# Shaping a nanobody to the surface of ribonuclease VapC

A protein surface that mixes hydrophobic side chains, charges and exposed backbone poses a double problem. A binder must cover the greasy patches while supplying partners for the polar groups it takes away from water. Here that surface is a largely helical face of ribonuclease VapC from an unclassified Candidatus Kentron, and the binder is a nanobody.

Target sequence: MMLLDTHIWIRWLSGKSLPRTILSLVETTDPLAISAISCWELVLLSKRNRIKLPLPADEWIERGTMAVGIQCLPLDERILVLAASLSEHHRDPADRMIIATAIAYDAELISFDAIFSDYATSSGLKLIA

Starting nanobody: QVQLVESVGGLVQPGDSLRLSCAASGPTFRILLMAWFRQVPGKEREFVSHIRVLGPPKYADSVEGRFTISRDSAKRTVYLQMNTLAPEDTAAYYCAASTRDSDDANDPSTYDSWGQGTLVTVSS

Folding the sequences together gives this model.
Amino acid sequence: MMLLDTHIWIRWLSGKSLPRTILSLVETTDPLAISAISCWELVLLSKRNRIKLPLPADEWIERGTMAVGIQCLPLDERILVLAASLSEHHRDPADRMIIATAIAYDAELISFDAIFSDYATSSGLKLIA
Amino acid sequence: QVQLVESVGGLVQPGDSLRLSCAASGPTFRILLMAWFRQVPGKEREFVSHIRVLGPPKYADSVEGRFTISRDSAKRTVYLQMNTLAPEDTAAYYCAASTRDSDDANDPSTYDSWGQGTLVTVSS
């Protein structure tokens, strides 16, 4: 299973540029997933005018998951406890929940953010950058 | 590795309607953009309509208001409802698909996969 971080998910579905290796993985890999926290991040980015959505956010999320065969992985108490217990390499709650989701599902995380590599050492995160 | 199969076209009279379908099959590829193009012999392929997973459909000016594109995501199928057909609509119609969305979706070079084409003839 591969897990997309929020920015990879949005850029791919919006037709924005991605590194060739990442683009190849998202086009051909199954199963592919996002964390439910990425839906929350999408709404915030839209409210803050960091992205423009051509559809209402709830419809965009449904089409960007179910219609393209991407699983939306839920946050449960196990993942929340793990996210809170991670080393303090990175303080953003949304990113910590994505990392904890990847670890809990034994998924490879696809992300541009090199700071996540610290969690590969400290917490066993499988990272593709 | 996406294979596209169009429905059979046909011979119709001016003012008639015809519905084309195009089904995608093959391994698990994510299709974000589907389109119809058409070609008259001796001319380049002409954009007709496209539909995005994550956006509204778009149409060429020559068909807007007469043609409607739609998608069944569960079946990975795109449809083209062609109403008020005229002799100028006579062409080979091609289904196209891309695994990526693009700002250049009217350009044939955007598309990764193509159907074999189906002939629609509107008598004059």
């Amino acid at each position: 299973m591969m897990l997309l971080d929020t920015h990879i998910w949005i850029r791919w579905l919006s037709g924005k540029s991605l590194p060739r290796t990442i683009l190849s993985l998202v086009e051909t890999t199954d199963p592919l997933a996002i964390s439910a926290i990425s839906c929350w991040e999408l709404v915030l980015l839209s409210k803050r005018n960091r992205i423009k959505l051509p559809l209402p956010a709830d419809e965009w999320i449904e089409r960007g998951t179910m219609a393209v065969g991407i699983q939306c992985l839920p946050l449960d108490e196990r993942i929340l406890v793990l996210a809170a217990s991670l080393s303090e390499h990175h303080r953003d709650p949304a990113d910590r929940m994505i990392i904890a989701t990847a670890i809990a599902y034994d998924a490879e995380l696809i992300s541009f953010d090199a700071i996540f590599s610290d969690y590969a050492t400290s917490s066993g995160l499988k990272l593709i950058a | 590795q996406v294979q596209l199969v169009e429905s059979v076209g046909g011979l119709v009279q001016p003012g008639d309607s015809l519905r084309l379908s195009c089904a995608a099959s093959g391994p698990t590829f994510r299709i974000l953009l589907m389109a119809w193009f058409r070609q008259v012999p001796g001319k380049e392929r002409e954009f007709v309509s496209h539909i995005r997973v994550l956006g509204p459909p778009k149409y060429a000016d020559s068909v807007e208001g007469r043609f409607t594109i739609s998608r069944d995501s569960a079946k990975r199928t795109v449809y083209l409802q062609m109403n008020t057909l005229a002799p100028e609509d006579t062409a080979a119609y091609y289904c196209a698909a891309s695994t990526r969305d693009s700002d250049d979706a009217n350009d044939p070079s955007t598309y990764d996969s193509w159907g074999q084409g189906t002939l629609v003839t509107v008598s004059s």

All structures and outcomes below come from a structural model, so they are plausible predictions that no experiment has checked. Numbering is sequential along each chain and follows no antibody scheme. Each mutant is made from the working design, the best so far, and compared with it.

## The three binding loops

How does the nanobody respond to R30N/V53S/G55D? It comes out far behind in the prediction. In the starting design, Arg30 in CDR1 lies against target Trp12, Leu32 and Val68, hydrogen-bonds to the target backbone and forms a salt bridge with target Asp30. In CDR2, Val53 rests on target Arg63 and Val68, while Gly55 makes only glancing contact. Asparagine lacks arginine's reach and charge, a plausible cause, but the mutant cannot be placed reliably on the target.

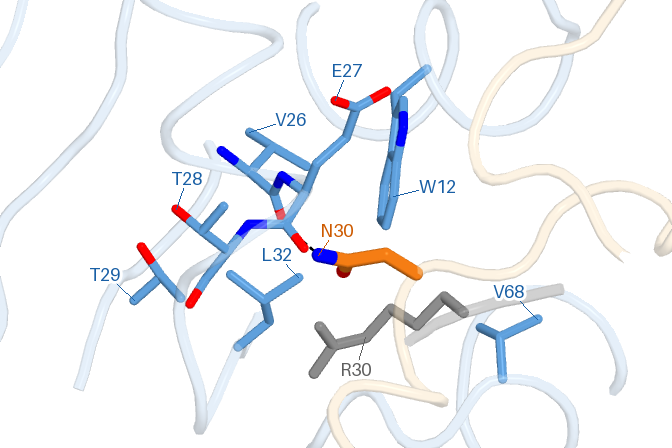
R30N, with the old side chain in gray, the new one in orange, and target residues including Trp12, Leu32 and Val68 in blue. Only one of the repeated predictions is pictured each time, with dashes for its possible hydrogen bonds; the text goes by what most predictions agree on, which may be fewer bonds.

What does F29E/L54V/D101P do? This mutant also falls far behind, with no dependable binding position. Originally, Phe29 leans on target Thr28, Leu54 touches target Leu13, Trp60 and Arg63, and Asp101 grazes the surface. Glutamate may be unwelcome near target Glu27 and Asp30, and proline may constrain CDR3.

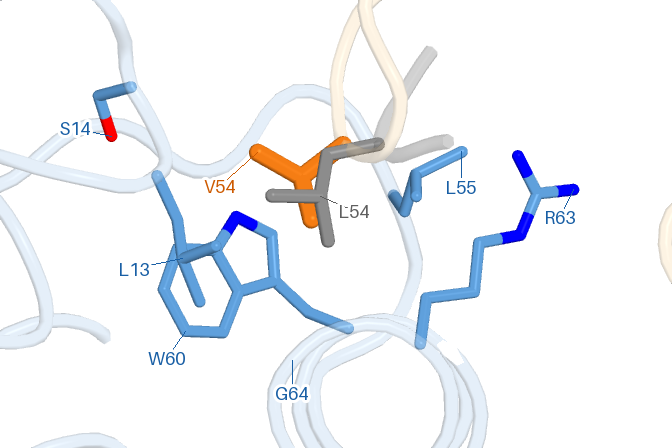
L54V beside target Leu13, Trp60 and Arg63.

Where does L32Y/P56L/R100K land? The prediction puts it far behind. Binder Leu32 normally sits against target Trp12 and Leu13, Arg100 lies along target Leu23, and Pro56 just reaches target Pro54. Tyrosine may be too bulky for the leucine's place, although the mutant's modelled position is too uncertain to show this.

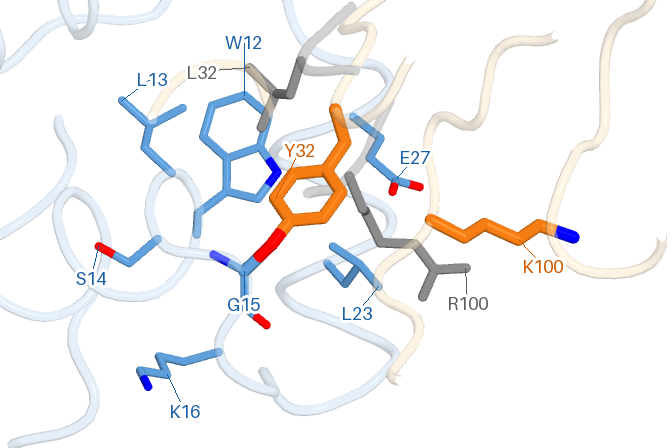
L32Y and R100K with target Trp12, Leu13, Leu23 and Glu27.

And F29E/L54V/D101V? It comes out behind, so the starting sequence remains the working design. Again there is no reliable placement to show what replaces the contacts of binder Phe29 and Leu54. The mutant differs from F29E/L54V/D101P only at position 101 and loses less ground, suggesting that CDR3 tolerates valine there better than proline.

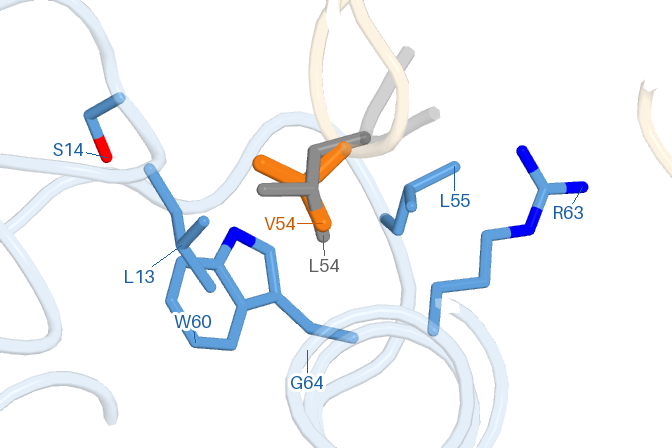
L54V among target Leu13, Leu55, Trp60 and Arg63.

What happens with F29R/L54A/P56L? The mutant comes out ahead in the prediction and becomes the working design. Where Phe29 touches target Thr28, Arg29 forms a salt bridge with target Glu27. Ala54 keeps the contacts with target Leu13 and Trp60 but gives up Arg63, and Leu56 reaches target Leu55 for a hydrophobic contact that proline lacks. Binder Arg30 gains target Ile70 while losing its salt bridge to Asp30. Charge pairing and a closer CDR2 fit may both contribute, but their shares cannot be separated.

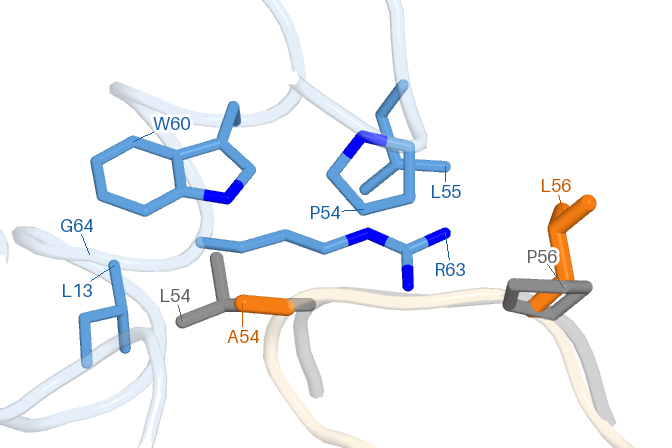
L54A and P56L with target Leu13, Pro54, Leu55 and Trp60.

## Around target Glu27 and Leu13

How does T28F/D112G compare? It moves ahead, and both mutations carry forward. Binder Thr28 only brushes target Glu27 and Thr28, whereas the larger Phe28 settles against target Thr28, which binder Arg29 now also touches. Binder position 112 has no lasting target contact as either aspartate or glycine. The gain could reflect extra packing at the rim, or an indirect effect of removing a negative charge from CDR3.

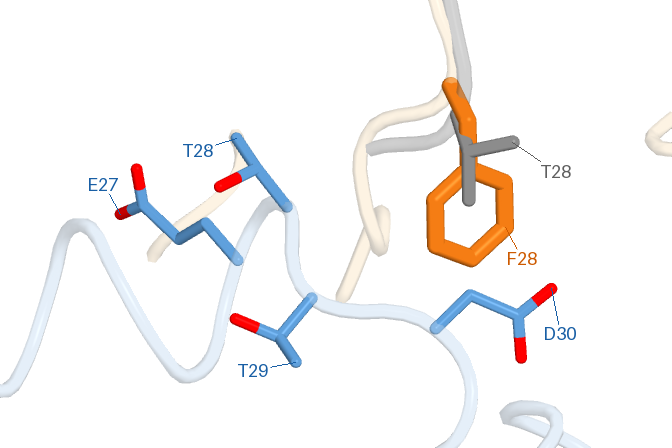
T28F next to target Glu27, Thr28, Thr29 and Asp30.

What follows from L32E/L56I/T99N? The result is far behind the working design, with no trustworthy docked arrangement. The mutations affect binder Leu32 on target Trp12 and Leu13, Leu56 on target Leu55, and the hydrogen bond from Thr99 to target Glu27. Burying a carboxylate against hydrophobic side chains is costly, which makes L32E a reasonable but unproven suspect.

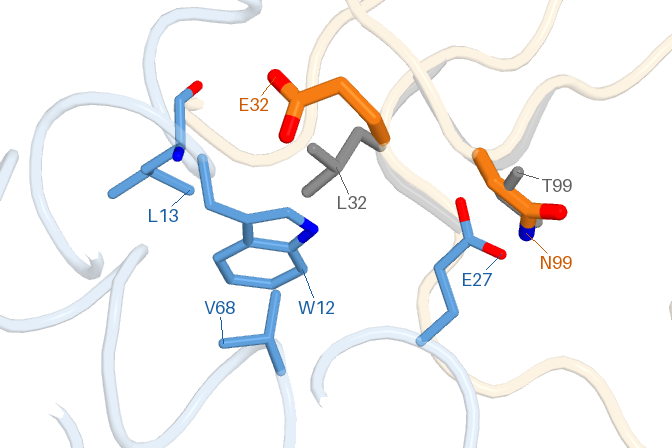
T99N and L32E, with the mutant laid onto the earlier design's pose, near target Trp12, Leu13 and Glu27.

How does L32W/R52K/R100D fare? It trails by a wide margin in the prediction. Binder Trp32 lies on target Ser14 and Gly15 instead of Trp12 and Leu13, as though too large for the leucine's seat. Asp100 loses arginine's contact with target Leu23, while Lys52, like Arg52, only skims target Arg63. Binder Arg30 also loses hydrogen bonds to the backbone of target Val26 and Glu27, so the disturbance extends beyond the mutated residues.

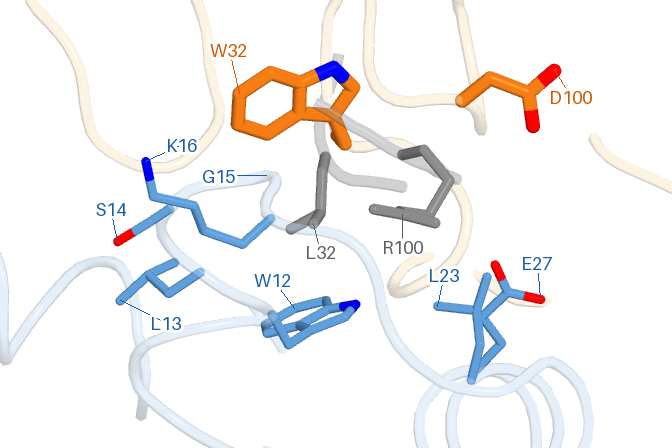
L32W and R100D with target Trp12, Leu13, Ser14, Gly15 and Leu23.

What is the effect of G55L/T99V? This pair comes out behind. Leu55 of the binder keeps glycine's backbone hydrogen bond to target Arg63 and adds contact with target Pro54. Val99 still touches target Glu27 but has no hydroxyl to bond with it. That loss may outweigh the gains, which include a salt bridge from binder Arg29 to target Asp30, though replacing glycine could also strain CDR2.

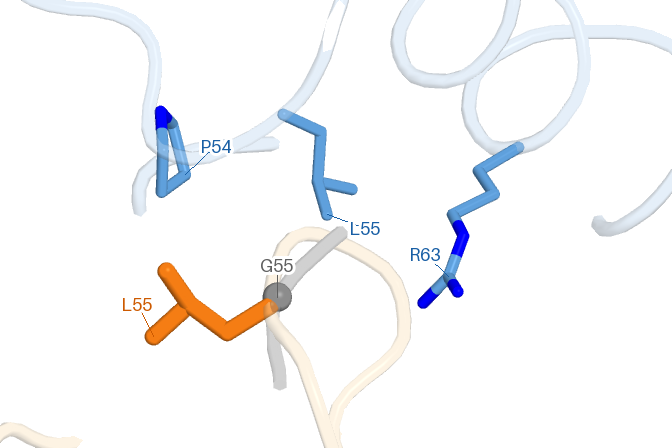
G55L beside target Pro54, Leu55 and Arg63.

What does the prediction make of M34S/D101L/A105E? It places the mutant ahead, and all three mutations join the working design. Asp101 hardly engages target Leu13, Ser14 and Gly15, but Leu101 packs against all of them. Binder Arg52 gains a hydrogen bond to the backbone of target Ser14, Val53 moves from target Arg63 and Val68 to Ala67, and Ala54 lets go of target Leu13. Replacing a charge with a hydrophobic side chain beside Leu13 is an attractive explanation. Binder positions 34 and 105 make no steady target contact before or after, though they could help indirectly.

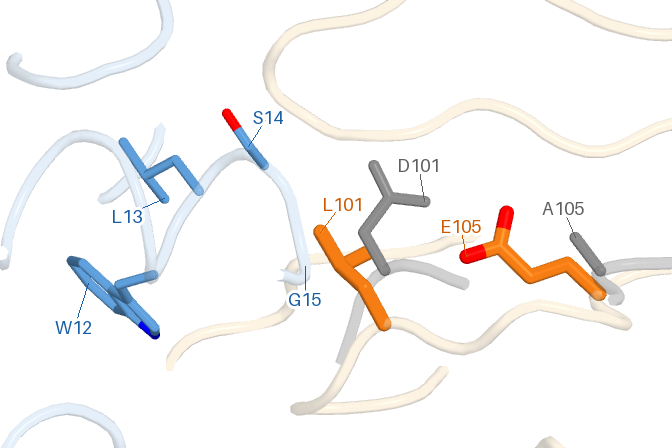
D101L and A105E, shown with target Trp12, Leu13, Ser14 and Gly15.

## Along the target from Trp60 to Ile70

Where does V53Y/L56F leave the design? Far behind in the prediction. The nanobody shifts on the target: Tyr53 takes target Val68 in place of Ala67, and Phe56 leaves target Leu55 for Ala67. Binder Arg30 loses its packing on target Val68 and Ile70, while Arg52 gives up target Ser14 and approaches the like charge of target Arg63. The two aromatic rings together seem too large for the previous fit.

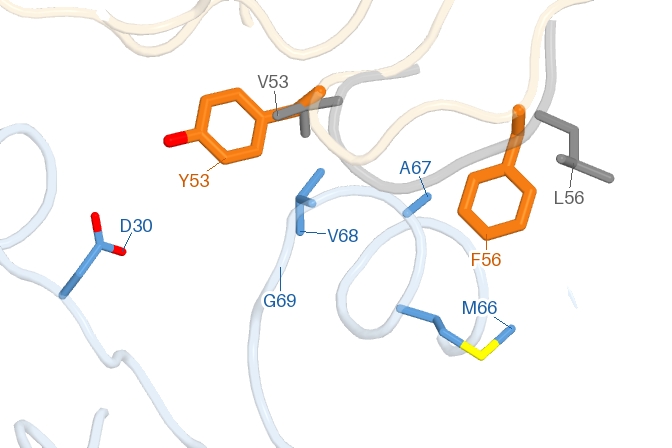
V53Y and L56F, with the old binder laid onto the new pose, near target Ala67 and Val68.

How about R30H/V53I/G55A? This mutant ends up behind. In the working design, Arg30 combines broad packing, backbone hydrogen bonds and a restored salt bridge to target Asp30. His30 retains only the contact with target Leu32. Ile53 adds target Val68 and a backbone hydrogen bond to Arg63, and Ala55 adds target Pro54, but CDR3 loses the contacts of Thr99 with target Glu27 and Leu101 with target Leu13. The CDR2 gains apparently cannot repay the losses in the other loops.

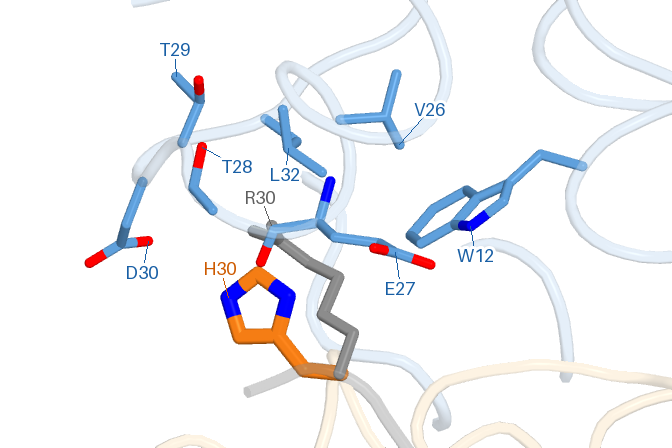
R30H among target Trp12, Val26, Asp30 and Leu32.

What if F28T/A54L/L101D returns three positions to their starting residues? The mutant comes out far behind. Binder Thr28 loses phenylalanine's already faint contacts, and Asp101 scarcely reaches the target stretch from Leu13 to Gly15. Leu54 regains target Leu13 and Arg63, yet binder Arg30 slips from target Val68 and Ile70, and Arg52 loses its bond to target Ser14. More contact at one position can accompany a poorer overall fit, though no single reversal can be blamed.

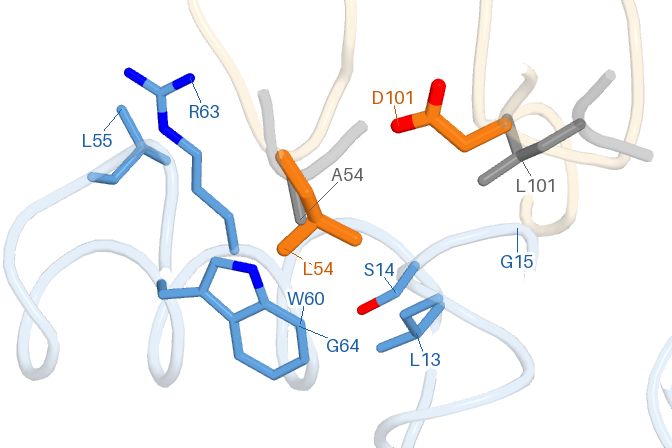
A54L and L101D with target Leu13, Ser14, Gly15, Trp60 and Arg63.

What comes of R29I/G55R? The prediction leaves it a long way behind. Ile29 cannot keep arginine's salt bridge with target Glu27 and also loses target Thr28. Arg55 preserves the backbone bond to target Arg63 and touches target Pro54, but binder Arg30 loses target Ile70 and Arg52 loses target Ser14. Removing a charge pair while adding positive charge near target Arg63 may account for the drop.

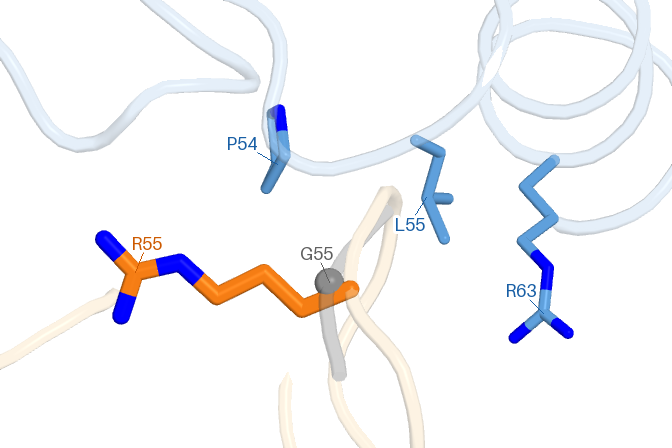
G55R next to target Pro54, Leu55 and Arg63.

How does R30Q/V53I/L56G perform? It comes out far behind in the prediction. Gln30 still touches target Trp12 and Val68 but reproduces neither arginine's backbone hydrogen bonds nor its salt bridge. Ile53 trades target Ala67 for Val68, Gly56 nearly loses touch with target Leu55, and binder Thr99 disengages from target Glu27. The lost polar network and the missing leucine side chain probably both matter.

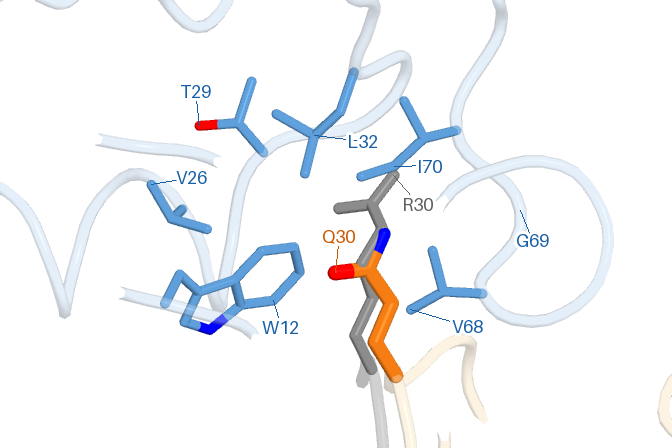
R30Q surrounded by target Trp12, Leu32, Val68, Gly69 and Ile70.

## The interface as a whole

The best design carries T28F/F29R/M34S/L54A/P56L/D101L/A105E/D112G. It comes out far ahead of the starting nanobody in the prediction, with a confidently modelled interface.

Its sequence: QVQLVESVGGLVQPGDSLRLSCAASGPFRRILLSAWFRQVPGKEREFVSHIRVAGLPKYADSVEGRFTISRDSAKRTVYLQMNTLAPEDTAAYYCAASTRLSDDENDPSTYGSWGQGTLVTVSS

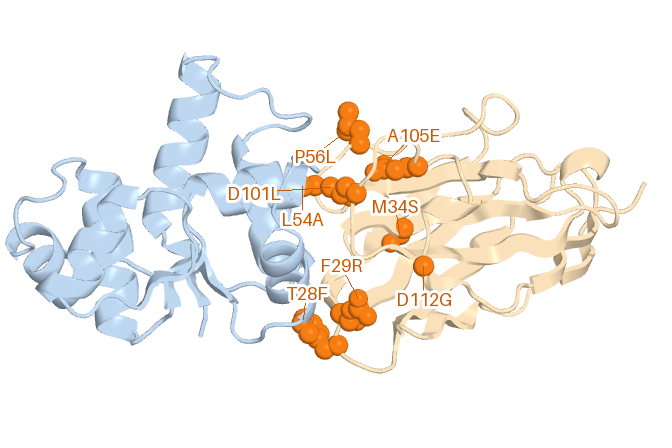
The whole final complex, with the target pale blue, the binder pale orange and side chains that differ from the start as orange spheres.

The predictions favor an interface built around binder Arg30, whose long side chain packs on target Trp12, Leu32, Val68 and Ile70 while offering hydrogen bonds to the backbone and a charge to Asp30. Around target Glu27 they favor positive charges and a hydrogen-bond donor, supplied by binder Arg29, Arg100 and Thr99.

The hydrophobic patches appear to suit moderate, aliphatic side chains: binder Leu32 on target Trp12 and Leu13, Leu101 along target Leu13 to Gly15, and Leu56 on target Leu55. The favored CDR2 is compact in the middle, with Val53, Ala54 and Gly55 meeting target Ala67, Trp60 and Arg63 respectively, while Arg52 bonds to the backbone of target Ser14.

Because the mutations come in groups, these preferences remain inferences. On the binder, the predictions argue against shortening Arg30, removing the partners of target Glu27, placing acidic residues at 29, 32, 100 or 101, and crowding position 32 or CDR2 with aromatic rings.